An arginine on a helix of the target, an antibiotic biosynthesis monooxygenase, reaches toward both chains of an antibody Fv and meets acidic side chains there. All structures and outcomes here are computed rather than measured, so each effect on binding is a prediction.

Target sequence: MIVRIWRGWTTPANADAYEALLKGEVFPGIFAKRVDGFEAIELLRRDDGDEVEFTTLMWFRDLDAVKAFAGHDYEAAYVPVAARRILKRFDDRSRHHERRAREVPEQRETGKG

Starting Fv: VH: QVQLQESGPGLVAPSQSLSITCTVSGFDLAYTDMNWVRQPPGKGLEWLGMITFLGTGYYNSALKSRLSISKDNSKSQVFLKMNSLHTDDTARYYCAREGFTDSFYWGQGTTLTVSS VL: DIVLTQSPASLSASVGETVTITCRASGNIDDYLAWYQQKQGKSPQLLVYSSSNLADGVPSRFSGSGSGTQYSLKINSLQPEDFGSYYCQHIDVSPSTFGGGTKLEIK

Predicted complex (target, then binder):
């Protein structure tokens, strides 16, 4: 699994509108491409004083799936113009990491006494 | 299914005002930037302006004094208003949905003729 | 504002030929460029977005390329249905601009 990480920042006043834009327009558009090997998107949000930080984590099966999504220069971030109209700043490049482990705690069973 | 349909008066006299309505379906106007474009007969495409999903308007600088773009999210409608019409404003008028690929999905257009 | 200069303004070609239409931007547009086909009496239809990505349903004989200020649309092995007008477009934060168009006519 490969994660593609990208960050964008809004003013606090624009944060909710940007989140709604992502969920309502951007993510559905990405899903509609039906890229083979694209697995999931996670959206993270952090209030950071006079900015609000959004992180997208896009999960891909392998690097070939990333290239199918992002092209040959796959680290270049493509930021839709609608997003650029509302973002204060954003990453010009997405970072990619190979997942080496995913560990979950064994779920504790509640004993009946 | 995304659909855009323009409706307007068809024929208008010079010096009058134009009002065209774009009715949309298949997407949420509250989260979509919308554009207007016109095409005079036999000529190219001319961008008129846009309204962001937050309601901010941007206009072609050459036409800005005569143009107004507004919308009503609850009716799924975008409106183009143009004042002080001249025969040179004769054109096919299109509304367009701006997609995340930074390209337009076009309506069918409606023809405006400005003539005495 | 970005100005797009499209060339040629008109082009005559035969079925089966390969043609290239160019679009030059007055400044760097970072692949924010789309190509449209418009047949007589119809609305424009998207061919290429982000300079090189084919839109759904567009035949593979169409291709887009370029970077920076120089972009091209290539049509391999022209078919009768390919004749019409072609436009490049750049969308930016506030203005949107179109090239002047290329009319592709049968020879």
């Amino acid at each position: 699994m490969i994660v593609r990480i990208w960050r964008g920042w809004t003013t606090p006043a624009n944060a909710d509108a940007y989140e709604a834009l992502l969920k309502g327009e951007v993510f559905p558009g990405i899903f509609a491409k039906r890229v083979d090997g694209f697995e999931a998107i996670e959206l993270l949000r952090r209030d950071d004083g006079d900015e609000v930080e959004f992180t997208t984590l896009m999960w891909f099966r392998d690097l070939d799936a990333v290239k199918a999504f992002a092209g040959h220069d796959y680290e270049a971030a493509y930021v839709p113009v609608a997003a650029r109209r509302i973002l204060k700043r954003f990453d010009d490049r997405s970072r990619h990491h190979e997942r080496r482990a995913r560990e979950v705690p064994e779920q504790r069973e509640t004993g009946k006494g | 299914q995304v659909q855009l349909q323009e409706s307007g008066p068809g024929l208008v006299a010079p010096s009058q005002s134009l009002s065209i309505t774009c009715t949309v379906s298949g997407f949420d106007l509250a989260y979509t930037d919308m554009n207007w474009v016109r095409q005079p007969p036999g000529k190219g495409l001319e961008w008129l302006g846009m309204i962001t999903f937050l309601g901010t308007g941007y206009y072609n600088s050459a036409l800005k004094s005569r143009l107004s773009i507004s919308k009503d999210n609850s009716k799924s409608q975008v409106f183009l208003k143009m004042n002080s019409l001249h025969t040179d404003d004769t054109a096919r008028y299109y509304c367009a949905r701006e997609g995340f690929t930074d390209s337009f999905y076009w309506g069918q257009g409606t023809t405006l003729t400005v003539s005495s | 504002d970005i100005v797009l200069t499209q060339s040629p303004a008109s082009l005559s070609a035969s079925v089966g030929e390969t043609v290239t239409i160019t679009c030059r931007a007055s400044g760097n547009i970072d692949d924010y460029l789309a190509w449209y086909q418009q047949k007589q009496g119809k609305s424009p239809q998207l061919l290429v977005y982000s300079s090189s990505n084919l839109a759904d349903g567009v035949p593979s004989r169409f291709s887009g390329s370029g970077s920076g200020t120089q972009y091209s649309l290539k049509i391999n092995s022209l078919q009768p249905e390919d004749f019409g007008s072609y436009y490049c477009q750049h969308i930016d934060v506030s203005p949107s601009t179109f090239g002047g168009g290329t009319k592709l006519e049968i020879k």

Heavy- and light-chain residues carry the prefixes H: and L:, target residues carry none, and numbering is sequential along each chain. In the starting complex the arginine, R85, forms salt bridges with H:D33 and H:E98, while E25 pairs with H:R97. H:F53 rests against A17, L21 and I86, and H:D102 and L:Y32 engage the stretch from Y78 to V81. Each variant is built on and compared with the working design, the best so far.

In the modelled complex, the variant with H:Y31→K, H:T32→V and L:Y32→F binds far less favorably than the starting Fv. Beforehand, H:Y31 lies against A20, H:T32 grazes E25, and L:Y32 contacts Y78 and V81 while hydrogen-bonding to the V79 backbone. Phenylalanine lacks tyrosine's hydroxyl and lysine brings charge to a nonpolar spot, but the variant has no reliable pose in which to check either explanation.

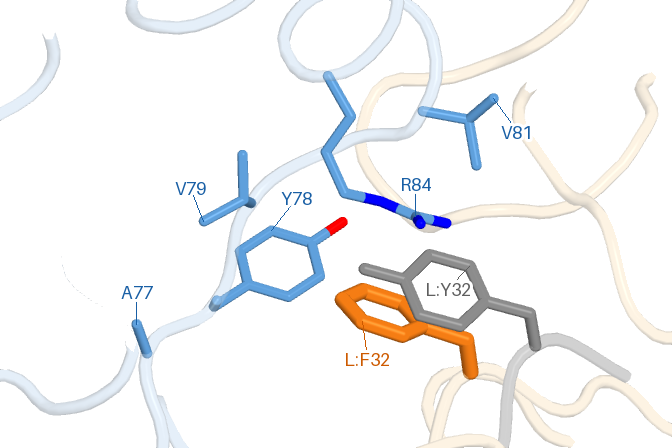
L:Y32→F is shown near Y78, V79 and V81, with the old side chain gray, the new one orange and target residues blue. Only one of the repeated predictions is pictured each time, with dashes for its possible hydrogen bonds; the text follows the consensus of the predictions, so the two can differ.

Swapping in H:Y31→T and L:Y32→L is expected to leave the Fv a weaker binder. Threonine keeps A20 and reaches L21, but leucine gives up the tyrosine's contacts and only brushes R84. H:D102 also loses its packing against Y78, and L:V93 its backbone hydrogen bond to R85. These losses may outweigh new H:F100 contacts with V26 and I30.

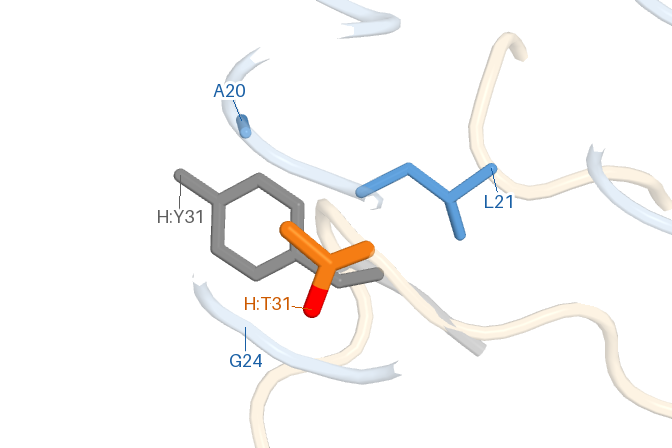
H:Y31→T is shown beside A20, L21 and G24.

Predicted binding after H:D33→Y deteriorates sharply. The substitution removes a CDR-H1 salt bridge to R85, and the Fv can no longer be placed with confidence. A bulky, neutral ring is probably a poor replacement for a compact carboxylate facing arginine.

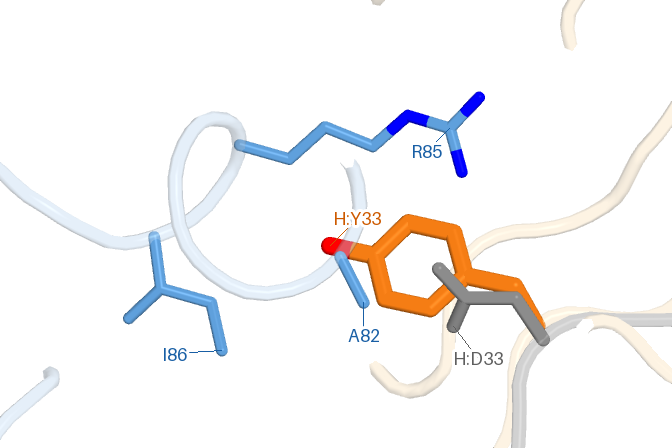
H:D33→Y is shown with A82, R85 and I86.

In terms of modelled binding, H:T52→Y, H:R97→Y and H:F100→V make the Fv far inferior to the working design. Originally H:T52 skims R85, H:R97 pairs with E25, and H:F100 covers G29 and K33. No dependable pose emerges, so the lost charge pair, the smaller side chain at H:100 and crowding near R85 all remain possible causes.

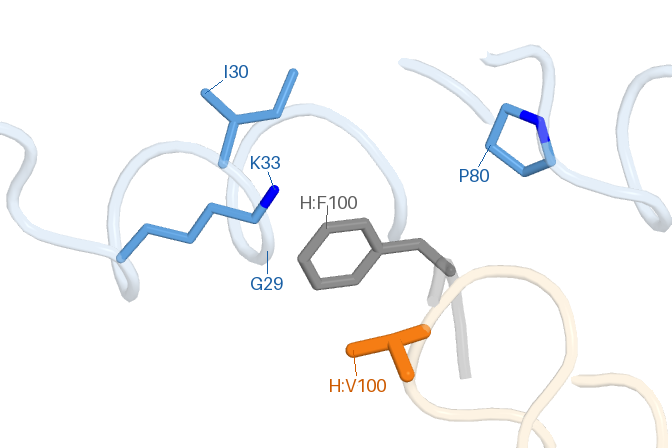
H:F100→V is laid onto the earlier design's pose, beside G29, I30, K33 and P80.

With H:G99→S and H:F100→W in CDR-H3, predicted binding is up against the working design. Tryptophan retains G29 and K33 and extends to V26 and I30, while serine lightly touches E25 where glycine has no lasting contact. H:Y31 also gains G24. The broader indole plausibly covers this helical surface better, although serine may contribute by shaping the loop. Both substitutions are carried forward.

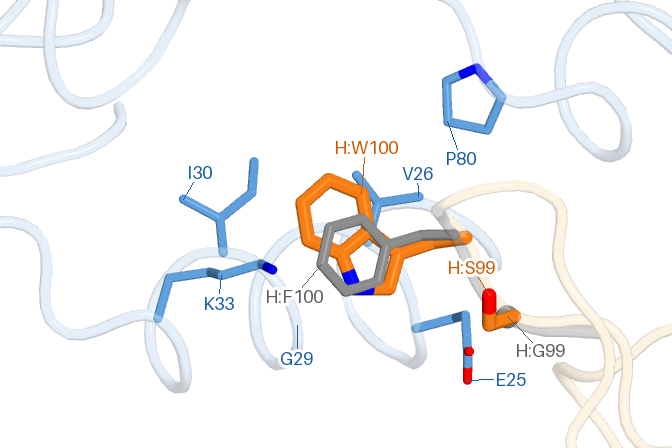
H:F100→W and H:G99→S are shown with E25, V26, G29, I30 and K33.

Due to H:Y31→S, the modelled interaction is undermined. Tyrosine lies against A20 and G24, whereas serine makes only glancing contact with these residues, L21 and E25. Alanine and glycine leave a shallow surface on a helix, and serine seems too small to cover it.

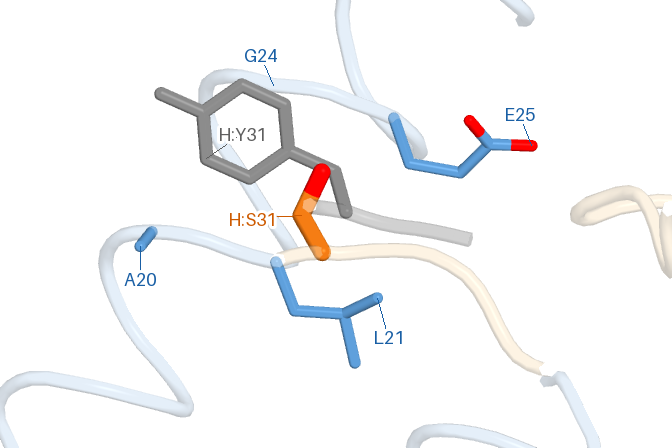
H:Y31→S is shown beside A20, L21, G24 and E25.

In the computed complex, the H:F53→L variant binds more favorably than the working design. Leucine in CDR-H2 meets the same nonpolar residues as phenylalanine, A17, L21 and I86, while H:W100 gains packing and a backbone hydrogen bond with E25. The smaller side chain may let the heavy chain settle more closely, though the local contacts alone do not explain the gain. The substitution is retained.

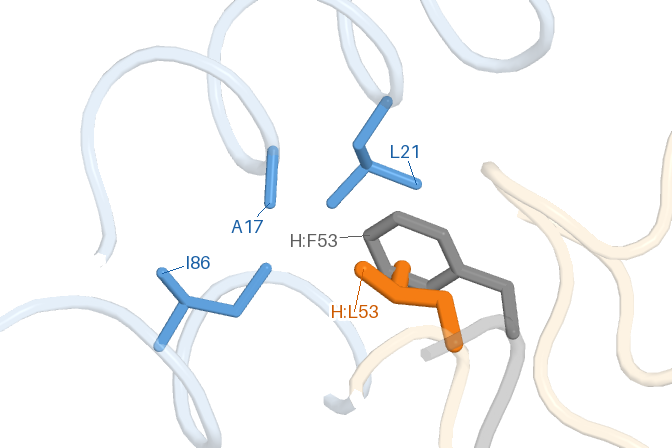
H:F53→L is shown with A17, L21 and I86.

Introducing H:D33→Y, H:L53→M and L:Y32→H is predicted to leave a much weaker binder. The replaced residues supply a salt bridge to R85, packing around L21, and hydrogen bonds to R84 and the V79 backbone, respectively. The new pose is uncertain. Since H:D33→Y is highly unfavorable alone, it could account for the result without the other substitutions.

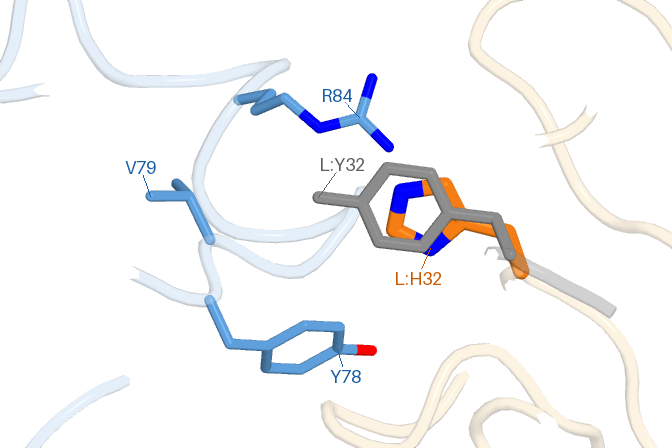
L:Y32→H is shown beside Y78, V79 and R84.

Computed binding after H:D102→R, L:S50→E and L:I91→V deteriorates greatly. In the working design, H:D102 hydrogen-bonds to Y78 and the V81 backbone, L:S50 grazes Y78, and L:I91 leans on V81. A long, positive arginine is unlikely to reproduce the aspartate's bonds, but no trustworthy pose results, and the three effects cannot be separated.

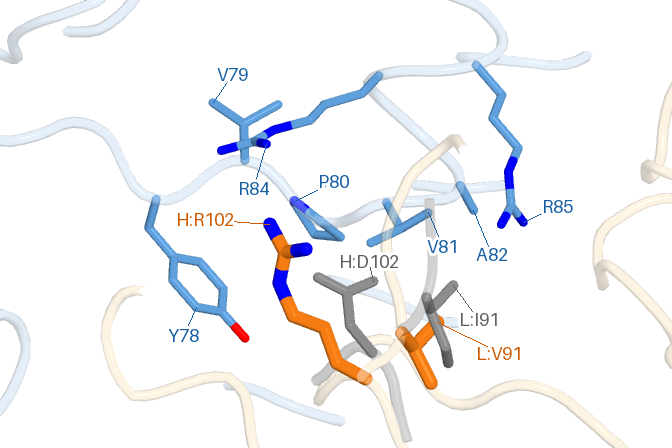
H:D102→R and L:I91→V are shown with Y78, P80, V81 and R85.

As a binder of the target, the Fv with H:Y31→I, L:L33→F and L:P95→S is predicted to be superior to the working design. Isoleucine keeps A20 and G24 and exchanges E25 for L21, a natural partner for a branched hydrocarbon. Elsewhere, H:L54 loses its packing on A17 and H:T101 a backbone hydrogen bond to Y78. Neither light-chain position contacts the target steadily before or after, but indirect contributions remain possible. All three substitutions join the working design.

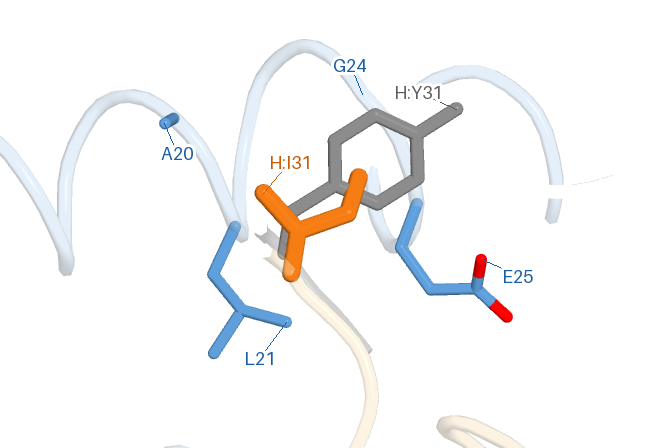
H:Y31→I is shown beside A20, L21, G24 and E25.

With H:E98→I, H:W100→L and L:I91→S, predicted binding is far down. Isoleucine abandons the salt bridge to R85, which also loses its contacts with H:M50 and L:D92. Leucine keeps E25 and V26 and reaches P80 but releases G29, I30 and K33, and serine retains only a faint contact with V81. New contacts, including H:T52 against R85, apparently cannot offset such widespread losses.

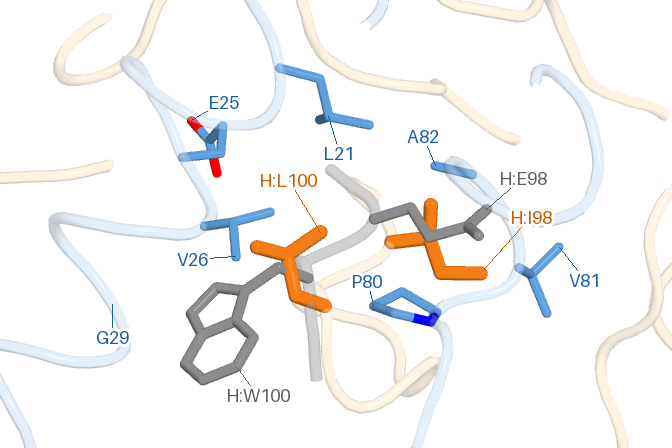
H:W100→L and H:E98→I are shown with E25, V26, G29, P80 and V81.

Owing to H:L53→V, H:E98→R and H:D102→I, the computed interaction is severely undermined. Valine shortens the side chain facing L21 and I86, arginine reverses a charge paired with R85, and isoleucine cannot make the aspartate's hydrogen bonds to Y78 and V81. Repulsion from R85 is a reasonable suspicion, but the complex is too uncertain to confirm it.

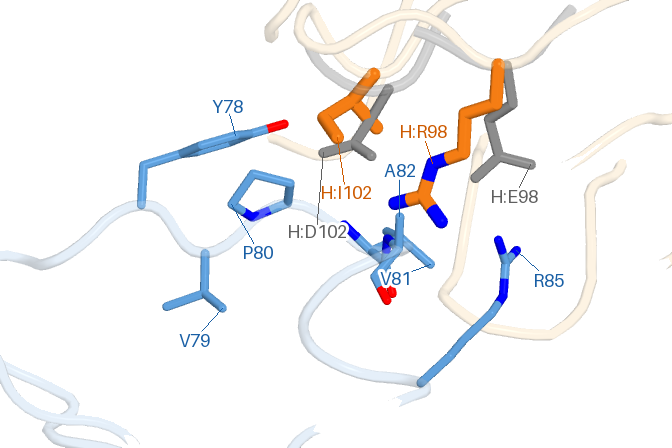
H:D102→I and H:E98→R are laid onto the earlier design's pose, near Y78, P80, V81 and R85.

In the model of the complex, the H:E98→P variant binds less favorably than the working design. Proline merely brushes E25, and R85 loses both the glutamate's salt bridge and the backbone hydrogen bond from L:D92. New hydrogen bonds from H:W100 and H:T101 do not appear to compensate. This single substitution supports a role for the acid, although proline may also distort the loop.

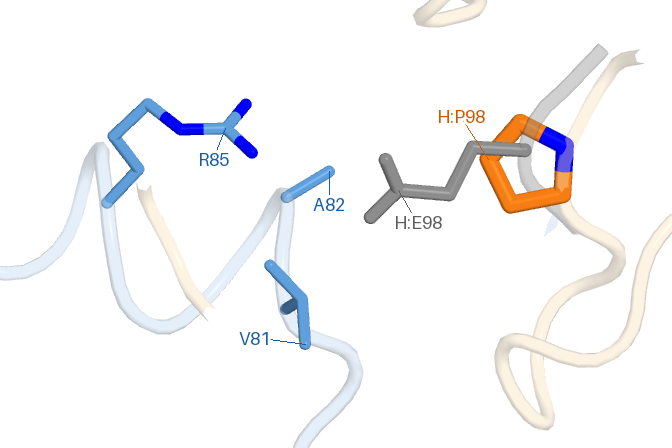
H:E98→P is shown with V81, A82 and R85.

Swapping in L:Y32→I, L:S51→A and L:S94→T is expected to leave an about equally good binder. Isoleucine keeps V81 but gives up the tyrosine's contacts with Y78, V79 and R84, and the other positions have no steady contact before or after. H:W100 gains packing and a backbone hydrogen bond with Y78, which may balance the loss. The working design is unchanged.

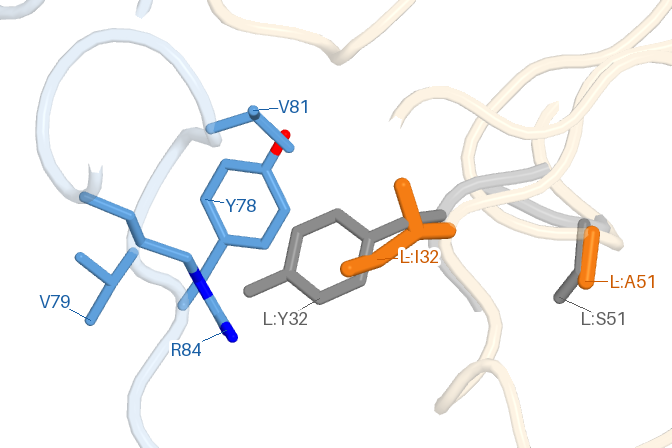
L:Y32→I and L:S51→A are shown beside Y78, V79, V81 and R84.

Predicted binding after H:M50→L remains comparable. Both side chains rest against R85, suggesting that either medium-sized nonpolar residue can flank the arginine. Methionine stays.

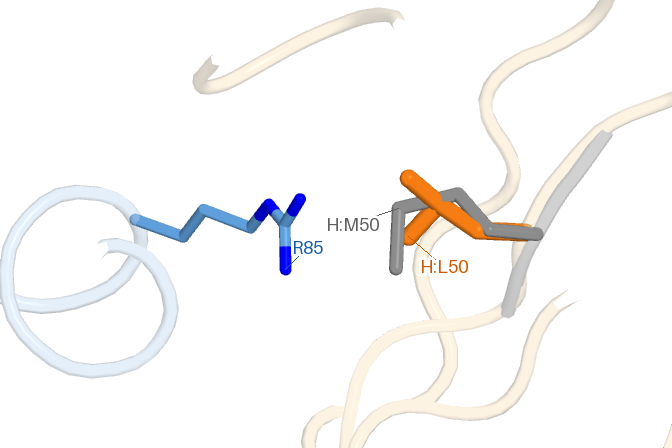
H:M50→L is shown next to R85.

In terms of computed binding, H:L54→I puts the Fv roughly on par with the working design. Leucine only skims N14, A17 and I86, and isoleucine just N14 and A17, so moving the branch point probably matters little at this edge of the site. The substitution is not adopted.

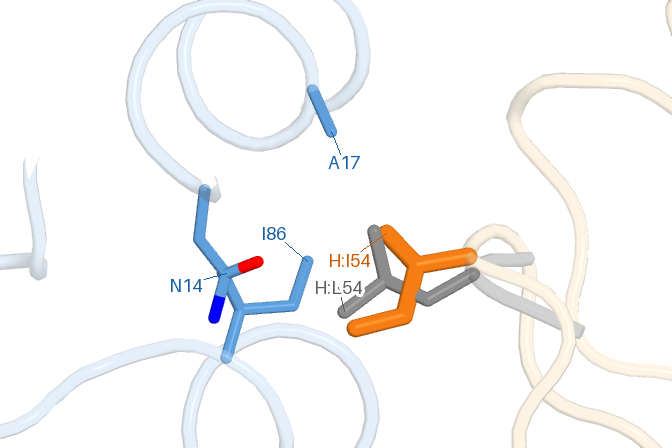
H:L54→I is shown with N14, A17 and I86.

The best design overall carries H:Y31→I, H:F53→L, H:G99→S, H:F100→W, L:L33→F and L:P95→S. It is predicted to bind far better than the starting Fv, and its interface is modelled with confidence.

Final Fv: VH: QVQLQESGPGLVAPSQSLSITCTVSGFDLAITDMNWVRQPPGKGLEWLGMITLLGTGYYNSALKSRLSISKDNSKSQVFLKMNSLHTDDTARYYCARESWTDSFYWGQGTTLTVSS VL: DIVLTQSPASLSASVGETVTITCRASGNIDDYFAWYQQKQGKSPQLLVYSSSNLADGVPSRFSGSGSGTQYSLKINSLQPEDFGSYYCQHIDVSSSTFGGGTKLEIK

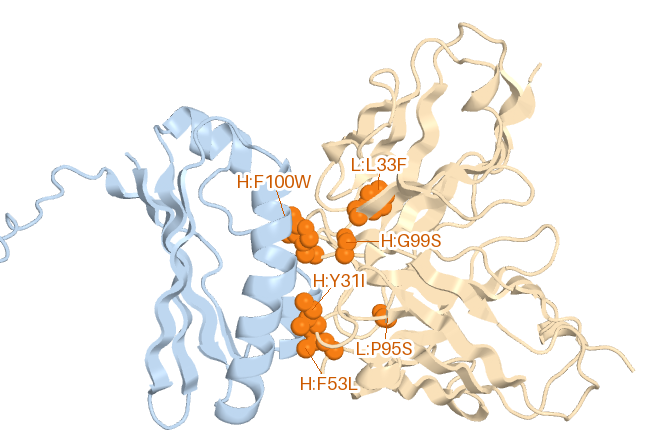
The whole final complex is shown with the target pale blue, the binder pale orange and the side chains that differ from the start as orange spheres.

For this target, the predictions favor a polar core bordered by fitted nonpolar side chains. R85 calls for acids at H:33 and H:98, each supported by a single substitution, with methionine or leucine at H:50 and backbone hydrogen bonds from L:D92 and L:V93. The favored design also keeps H:R97 opposite E25, H:D102 against Y78 and V81, and L:I91 on V81, though these are varied only in combinations.

Around that core, the predictions prefer leucine to phenylalanine at H:53, facing L21 and I86. With less certain attribution, they favor isoleucine at H:31 over A20, L21 and G24, and tryptophan at H:100 along the helix from E25 to K33. H:54 tolerates isoleucine, as does L:32 in the one combination tried. The changes to avoid are removing or reversing the charges at the interface and putting small side chains at H:31 or H:100.